Side-chain swaps in a minibinder against Cellvibrio 6-phosphogluconolactonase

The target is 6-phosphogluconolactonase from Cellvibrio, possibly a single domain of it: MSMAGVSCYATSVIYVANADAKKISVFTLSESSGLVNLLQTLPVDGAIMPMALAPNKKILYAAIRSIPYHLVVLDVDPTSGRLALRAKVPLVDNMANISIDHSGHYLFAASYSGNSISVHTLDTQGIPLPNVQVLSTGSHPHQISAGPDNQFVYVSLLGDDRVDYFRLNSEESITDVLQPILTPAVTLPSGSGPRHFVFSAKGNFLYVLNELSGYVQVYARRATDGSLAFVEHHQLMNGVKPWAADIHLTPQGDFLYASERATSRLYGYRINSKNGRLNPIGSWETEAQPRAFTISPDGRFLVVAGQLSHRISIYAIHPLTGALQLLSSHKTGKNPAWVNMVNLSSSDH

The starting design is an 85-residue minibinder: MEGLSLEEQRKVTLKEVKEAIEDLKKNPNNYGKFLKFMQKVMKEFSKKDKEFFKKLKKIHIRVFAEYARKYLGYDEGVEEVLKKV

Structure prediction before any mutation:
């Protein structure tokens, strides 16, 4: 193997949305030493929760879930990872989830309490324009995300135990950027409560985390029509009523983790790359009420936020086994509800 | 708008848009109501009168940007949007 591209040390930057403290905490993580330092505290004007990075990683979007509902648009400094406020724009409702399509042209938002989804066009600078579309949904949409080929957009409906999907139409767009597909992508067992979901690294599988039943459902995805076919399911835990929250996989496609709030644990699985099936690899006690976590872009670290502990924990991910090793824990702010990470350019070290 | 010519429909719609803008100014926390109203009227004209649709779109962008500046308290990125309308 060539060693030419390996001489640089990366720094990871962690963004934590502290909903009750009304601020974003920005930490650096040295990948060589594991040291974590607070880089910045950015105040915001309300209960900040969902955040999403633009595909180019140069803009962080964050939604404020208290009145007035709005989006905060933040430039990410490519050298330091510091955030600079660029714009605030109004949102139609209280948004539980936001995401950006893979072209960077559309921002999607899902309103759990409003039973609706909406679409903003992003201008060439990444600034959201007014909603081009607002659609009523079934009960309690919890995530809206484009599939990896940017042809279909999926919406989990926690209250209706299904995943709906839409064809993404980017050609002629005023009122029909998202074109409904009348049959759902999948219907789940009654009482499942699908919350968050993640696509496999190659996009041929979808993993759905069920808040209410505490299962991960595995689906094969057909790229030509975006349809989902059941493969298997895995129960995270027993003995208490589930309250599952978040799900992510390593960028290499080897491991998948889910956070569960009732047990305050992370649950881990190895992914079989050929058939998408999951094999349990363990579970780890973590911060109290772990609503959100993220995995670093290089797959080396996992950062989880505890809503009730007001802290983040940093884990190293073992590259062969997927085991989590706690490195450190840090105060962040009251009620941290979302976490994102970027890697800084290697030329900036 | 039963029985109204397209020109008369445009005039009635612009009056309703002006009233919605004034209502938003009086009740800025109701921005979601204004957005839903504007989406409704823009959808109505998107195919039947593309020039009026473009006019409604420019009004909507201006109100959106001006609302952000006045009620959300930040205007650098908003100023770029306003220059384009």
């Amino acid at each position: 193997m060539s060693m030419a591209g390996v001489s640089c040390y990366a720094t990871s930057v962690i963004y934590v949305a502290n909903a009750d403290a009304k601020k974003i905490s920005v930490f650096t993580l040295s990948e060589s030493s594991g040291l974590v330092n607070l880089l910045q505290t950015l105040p915001v004007d309300g209960a900040i929760m969902p955040m999403a990075l633009a595909p180019n990683k140069k803009i962080l979007y964050a939604a404020i879930r208290s009145i007035p509902y709005h989006l905060v648009v933040l430039d990410v400094d490519p050298t330091s990872g510091r955030l600079a406020l660029r714009a605030k724009v109004p949102l139609v409702d209280n948004m539980a989830n936001i995401s950006i399509d893979h072209s960077g042209h559309y921002l999607f938002a899902a309103s759990y309490s409003g039973n609706s989804i909406s679409v903003h066009t992003l201008d060439t600078q990444g600034i959201p324009l007014p909603n081009v579309q607002v659609l009523s949904t079934g009960s309690h949409p919890h995530q809206i995300s484009a599939g990896p080929d940017n042809q279909f957009v999926y919406v989990s409906l926690l209250g209706d135990d299904r995943v709906d999907y839409f064809r993404l139409n980017s050609e002629e767009s005023i009122t029909d950027v998202l074109q409904p597909i009348l049959t759902p992508a999948v219907t789940l067992p009654s009482g499942s409560g699908p919350r968050h979901f993640v696509f496999s690294a190659k996009g041929n599988f979808l993993y759905v985390l069920n808040e209410l039943s505490g299962y991960v459902q595995v689906y094969a995805r057909r790229a030509t029509d975006g349809s989902l076919a059941f493969v298997e399911h895995h129960q995270l835990m027993n003995g208490v009523k589930p309250w599952a929250a978040d799900i992510h996989l390593t960028p290499q496609g080897d491991f998948l983790y889910a956070s569960e709030r009732a047990t305050s644990r992370l649950y881990g699985y190895r992914i079989n790359s050929k058939n998408g099936r999951l094999n349990p690899i363990g579970s780890w006690e973590t911060e109290a009420q772990p609503r959100a976590f993220t995995i670093s872009p290089d797959g080396r670290f996992l950062v989880v936020a505890g809503q009730l502990s007001h802290r983040i924990s940093i884990y190293a991910i073992h590259p062969l086994t997927g085991a989590l090793q706690l490195l450190s824990s840090h105060k962040t702010g009251k009620n941290p509800a979302w976490v994102n990470m970027v890697n800084l350019s290697s030329s900036d070290h | 708008m039963e029985g109204l010519s397209l020109e008369e429909q445009r005039k009635v719609t612009l009056k309703e848009v002006k009233e919605a803008i004034e209502d938003l100014k009086k009740n800025p926390n109701n921005y979601g109501k204004f957005l839903k109203f504007m989406q409704k009227v823009m959808k109505e004209f998107s195919k039947k009168d593309k020039e009026f649709f473009k006019k409604l779109k420019k009004i909507h962008i201006r109100v959106f940007a001006e609302y952000a500046r006045k009620y959300l308290g930040y205007d650098e990125g908003v100023e770029e949007v306003l220059k384009k309308v």

The site spans strands and loops. On the target, the stretch from R86 to D93 is flanked by P68 and H70 and by the stretch from I127 to V134, with I174 to D176 beyond. It offers nonpolar side chains mixed with polar ones and exposed backbone. The binder meets it with helices 2, 3 and 4 and the loop between the last two. All structures, and all gains, losses and ties described here, are computed rather than measured.

The first trial swaps Q to A at position 39, in binder helix 2. Q39 lies against target Q133 and V134 and hydrogen bonds to the V134 backbone. When binding is assessed, the variant is predicted to bind more strongly than the starting design, and it becomes the incumbent, the design on which the next swap is made. A39 only grazes target V132 and V134. The contacts do not explain the gain, though the glutamine's hydrogen bond may not repay the cost of confining a long polar side chain.

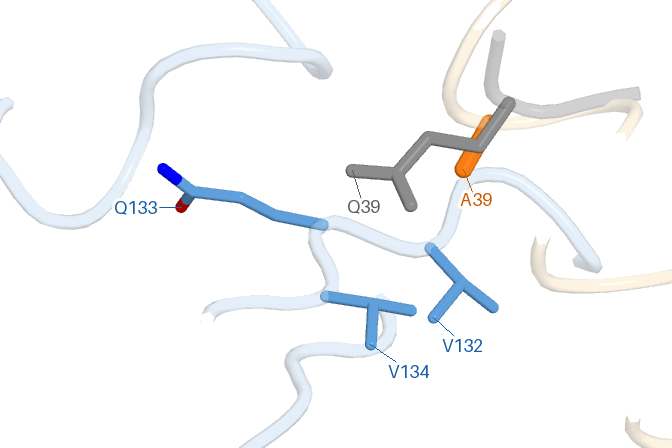
Q to A at position 39, with the old side chain in gray, the new one in orange and target V132, Q133 and V134 in blue. Here and below, any dashes link polar atoms that lie close in one sampled model; the text follows the consensus of the predictions, so the two can differ.

Next comes E to F at position 76, in the binder loop after helix 3, where the glutamate just brushes target R86. This variant is expected to bind more strongly, and the swap is carried forward. F76 makes light contact with target K88, V89 and I127, while binder A68 comes to rest on target P90. A nonpolar side chain plausibly suits the neighboring valine and isoleucine better than a carboxylate does.

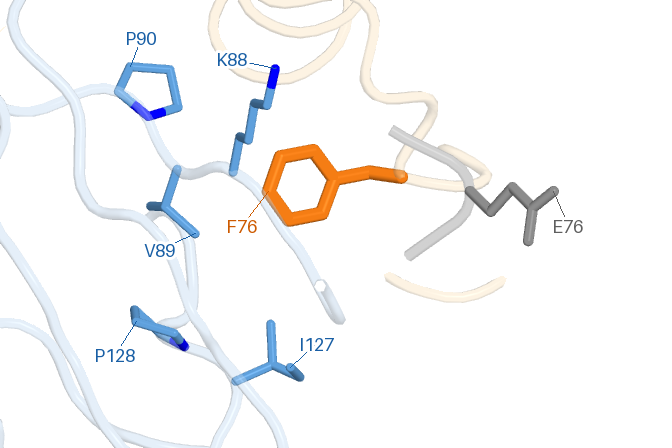
E to F at position 76, with the old binder laid onto the new pose, beside target K88, V89, P90, I127 and P128.

The third trial swaps L to Y at position 72, in binder helix 3. L72 nestles among target P68, H70, K88, V89 and P90. Versus the incumbent, the variant is predicted to bind far worse, and it is set aside. Y72 keeps H70, K88 and P90 but loses P68 and V89. Elsewhere, binder K36, A68 and K84 lose their contacts with target V134, P90 and D123, respectively. The hydroxyl-tipped ring may be too long or too polar for this spot, shifting the binder as a whole.

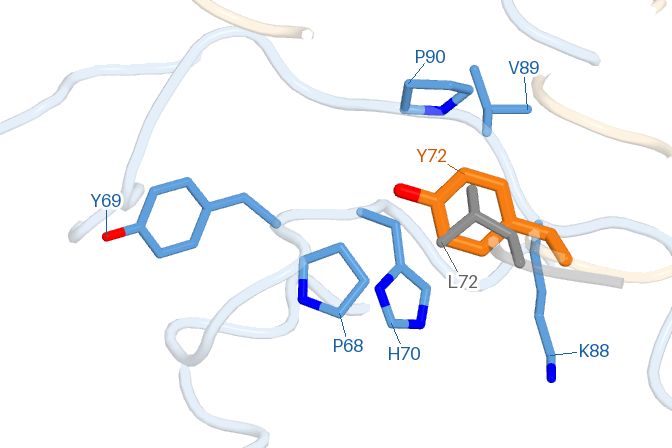
L to Y at position 72, with target P68, Y69, H70, K88, V89 and P90.

In the same helix, the next swap is A to L at position 68, where the alanine rests on target P90. As modeled, it appears to impair binding severely, so the alanine stays. No reliable placement of the binder emerges, which leaves no new contacts to interpret. One possibility is that the helix runs too close to the target here to admit a leucine.

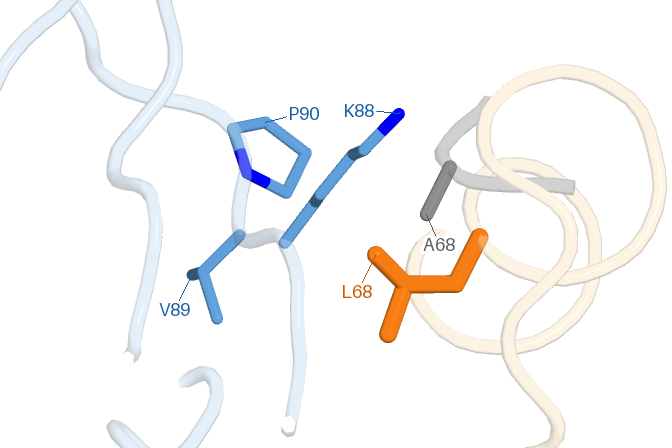
A to L at position 68, with target K88, V89 and P90.

The fifth trial swaps H to R at position 60, where the histidine in binder helix 3 leans on target P130. If this swap were made, binding would be expected to suffer, so the incumbent stands. R60 still meets P130 and adds a hydrogen bond to the backbone of target N131, so the contacts alone do not account for the loss. Fixing a flexible, charged side chain and stripping away some of its water may cost more than the bond returns.

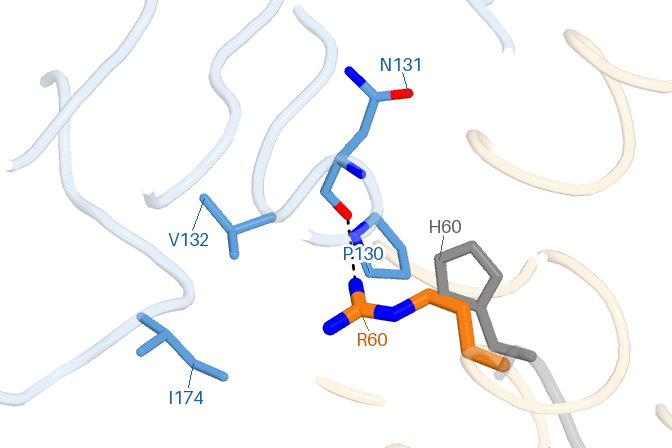
H to R at position 60, with target P130, N131, V132 and I174.

The sixth trial swaps A to E at position 68, again replacing the methyl group that touches target P90. As a result, much of the predicted affinity is lost, and the swap is dropped. As with leucine, the bound arrangement is too uncertain to read. Since a nonpolar and a charged replacement both fare badly, size is the likeliest shared cause.

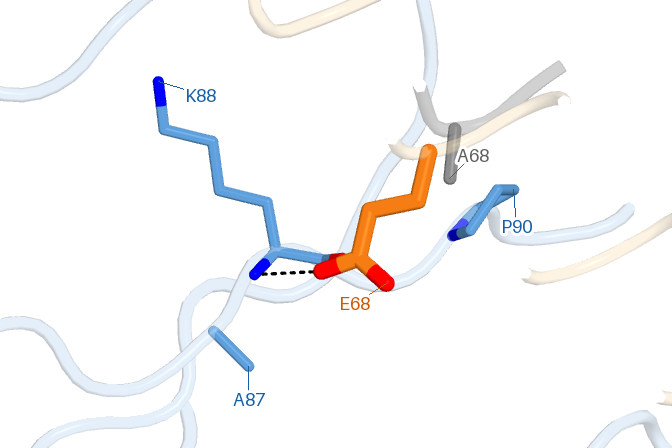
A to E at position 68, with target A87, K88 and P90.

In binder helix 4, the next trial swaps K to R at position 84. The lysine forms a salt bridge with target D123. The variant is computed to bind about as strongly as the incumbent, which is retained. R84 makes the same salt bridge, and binder L35 gains contact with target L91 and a hydrogen bond from its own backbone to target N131. Either positive side chain seems to serve, and the extra contacts bring no evident benefit.

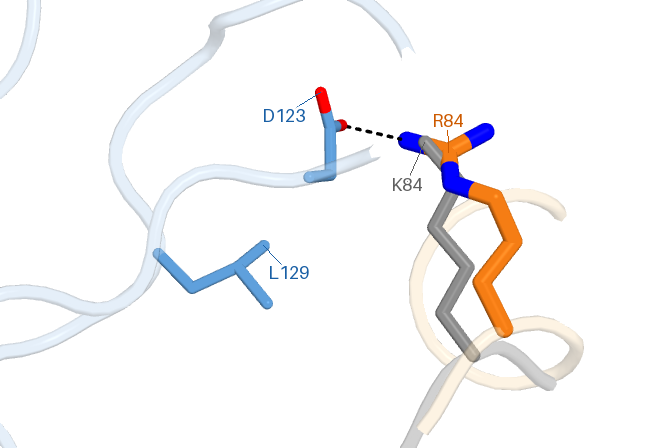
K to R at position 84, with target D123 and L129.

The eighth trial swaps L to D at position 72, replacing the leucine seated among target P68, H70 and K88 to P90. The variant is predicted to bind much less strongly and is not kept. D72 scarcely reaches K88, and binder K84 loses its salt bridge. Binder Y31 gains contact with target P68 and a hydrogen bond to the target Y69 backbone, and the backbone of binder L35 bonds to target N131. These additions apparently cannot make up for putting a short, charged group where a leucine covered a largely nonpolar patch.

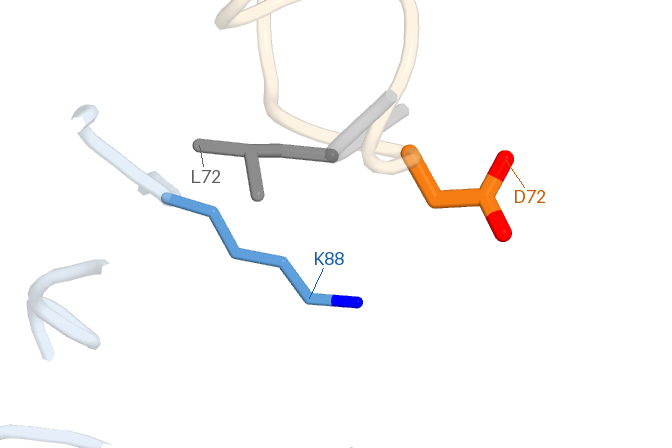
L to D at position 72, with the old binder laid onto the new pose, beside target K88.

The ninth trial swaps G to S at position 32, in binder helix 2, where the glycine makes only faint contact with target V92. Against the incumbent, the variant is expected to bind worse, so the glycine remains. S32 sits against V92 and binder S46 gains a hydrogen bond to target T175. However, binder K36 leaves target V134, and the salt bridges from binder K43 and K84 to target D176 and D123 disappear. Even a small side chain here may nudge the helix out of its preferred position.

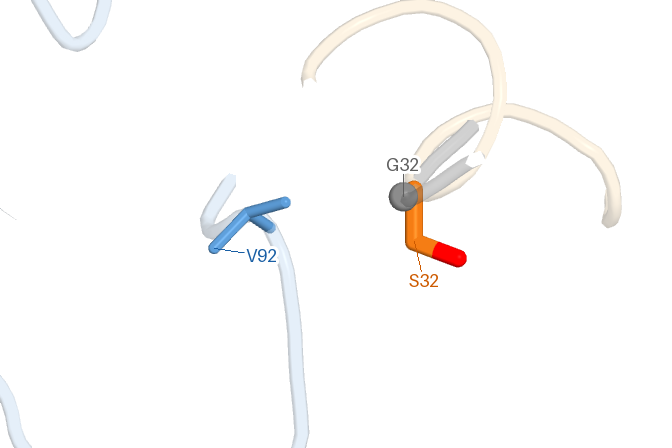
G to S at position 32, with target V92.

One turn along that helix, the next swap is L to S at position 35. The leucine lies against target V92. As modeled, the swap appears to enhance binding greatly, and the variant becomes the incumbent. S35 hydrogen bonds to target N131, while binder Y31 settles against target L91 and binder F76 against target I127. Binder A68 gives up its contact with P90, and K84 its salt bridge. A small polar residue likely suits the asparagine, and removing the leucine's bulk may let other side chains seat better.

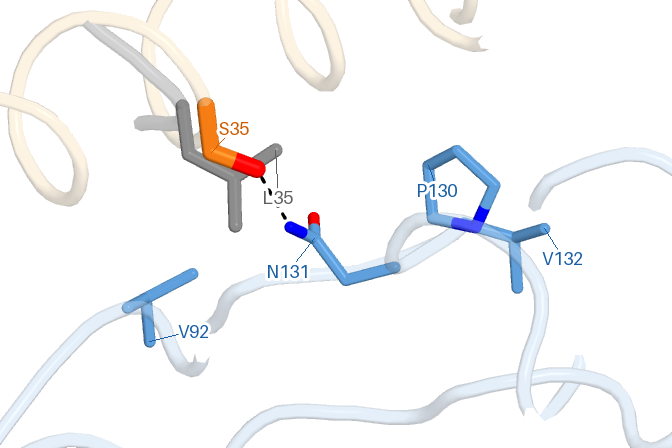
L to S at position 35, with target V92, P130, N131 and V132.

The eleventh trial swaps L to Y at position 72, now with S35 in place. The leucine still contacts target P68, H70, K88, V89 and P90. With this swap, binding is predicted to weaken, and the leucine is kept. Y72 holds all of those partners except V89, but nearby binder Y74 loses its contact with target K88 and its hydrogen bond to the target R86 backbone. Tyrosine again seems to fit awkwardly, here at the expense of the adjoining loop.

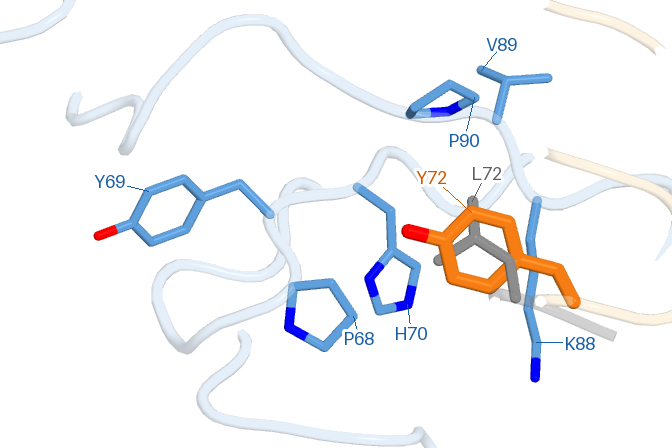
L to Y at position 72, with target P68, Y69, H70, K88, V89 and P90.

In that loop, the next trial swaps F to M at position 76, where the ring now rests on target I127. Predicted affinity is essentially neither gained nor lost, and the phenylalanine stays. M76 skims target I127 and P128, and the backbone of binder L72 gains a hydrogen bond to target K88. Taken with the earlier replacement of glutamate, this suggests that nonpolar character matters more here than an aromatic ring.

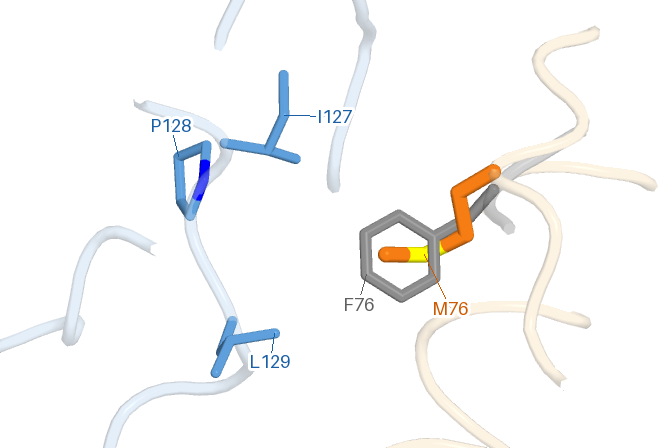
F to M at position 76, with target I127, P128 and L129.

The thirteenth trial swaps K to T at position 43, in binder helix 2. The lysine lies along target T175 and forms a salt bridge with target D176. On assessment, the variant is predicted to bind about as strongly as the incumbent, which stays unchanged. T43 only brushes target V132 and T175, while binder A39 gains contact with target Q133. The salt bridge may be worth little, as is common for charge pairs exposed to water.

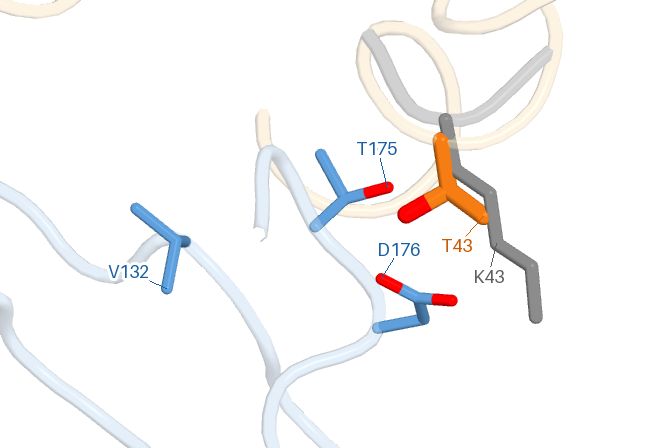
K to T at position 43, with target V132, T175 and D176.

Next is K to Y at position 43, replacing the same lysine beside target T175 and D176. This variant is computed to bind about as strongly, and it is not adopted. Y43 keeps the contact with T175 but makes no salt bridge. With small, aromatic and charged side chains all faring alike, the position appears permissive.

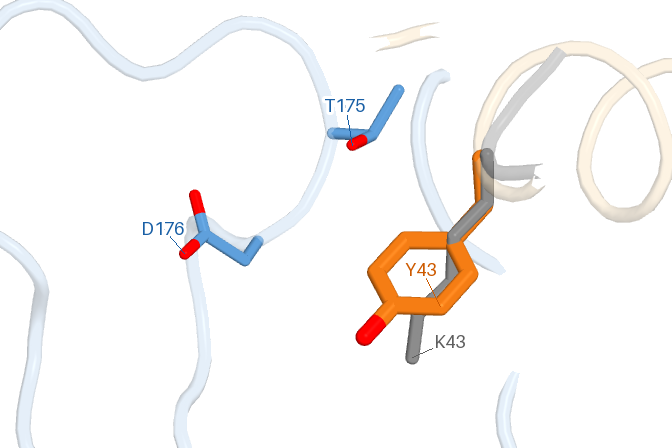
K to Y at position 43, with target T175 and D176.

The fifteenth trial swaps L to F at position 72, where the leucine touches target P68, H70 and K88 to P90. Versus the incumbent, the variant is expected to bind about equally well, and the leucine remains. F72 keeps all of the leucine's partners, and binder F76 gains target L129. Binder Y74 loses the same contacts as in the eleventh trial, so those losses alone are unlikely to explain the tyrosine result. A ring evidently can fit, which points to tyrosine's hydroxyl as the probable liability.

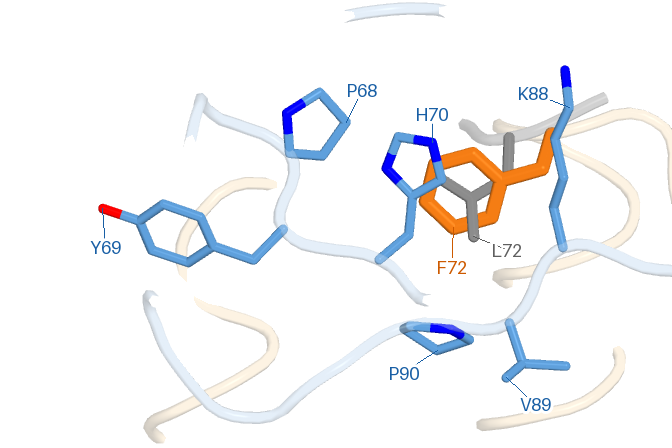
L to F at position 72, with target P68, Y69, H70, K88, V89 and P90.

The sixteenth trial swaps F to M at position 53, in binder helix 3, where the ring lies against target I174 and T175. The modeled swap appears to leave binding about the same, and it is not carried forward. M53 makes only glancing contact with target S173 and T175. Binder M42 gains contact with T175, while binder N29 loses target I67. Either M42 compensates or the ring contributes little at this target loop.

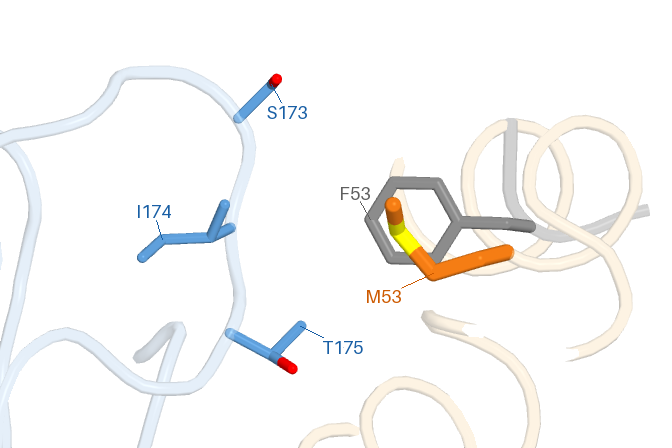
F to M at position 53, with target S173, I174 and T175.

The best design overall carries Q to A at position 39, E to F at position 76 and L to S at position 35. It is predicted to bind far better than the starting design, and its interface is modeled with confidence. Its sequence is: MEGLSLEEQRKVTLKEVKEAIEDLKKNPNNYGKFSKFMAKVMKEFSKKDKEFFKKLKKIHIRVFAEYARKYLGYDFGVEEVLKKV

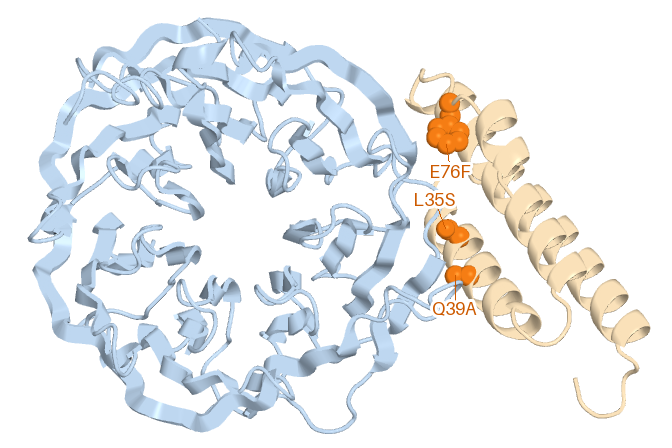
The whole final complex, with the target in pale blue, the binder in pale orange and the side chains that differ from the start as orange spheres.

The predictions favor a binder that covers the target's P68, V89, P90 and P130 with nonpolar side chains. Binder L72 is central, with phenylalanine an acceptable substitute. Binder Y31, I61, F64 and Y67 share that surface, Y74 lies along target R86 to K88, and K36 pairs with target D93, although no swap tests these residues. Near target I127, binder position 76 does well with phenylalanine or methionine. Along helix 2 the predictions favor small residues: glycine at 32, alanine at 39 and especially serine at 35, where it can hydrogen bond to target N131. Positions 43, 53 and 84 tolerate the swaps tried, and the salt bridges at 43 and 84 appear dispensable. The predictions argue against tyrosine or aspartate at 72, larger side chains such as leucine or glutamate at 68, arginine at 60 and serine at 32.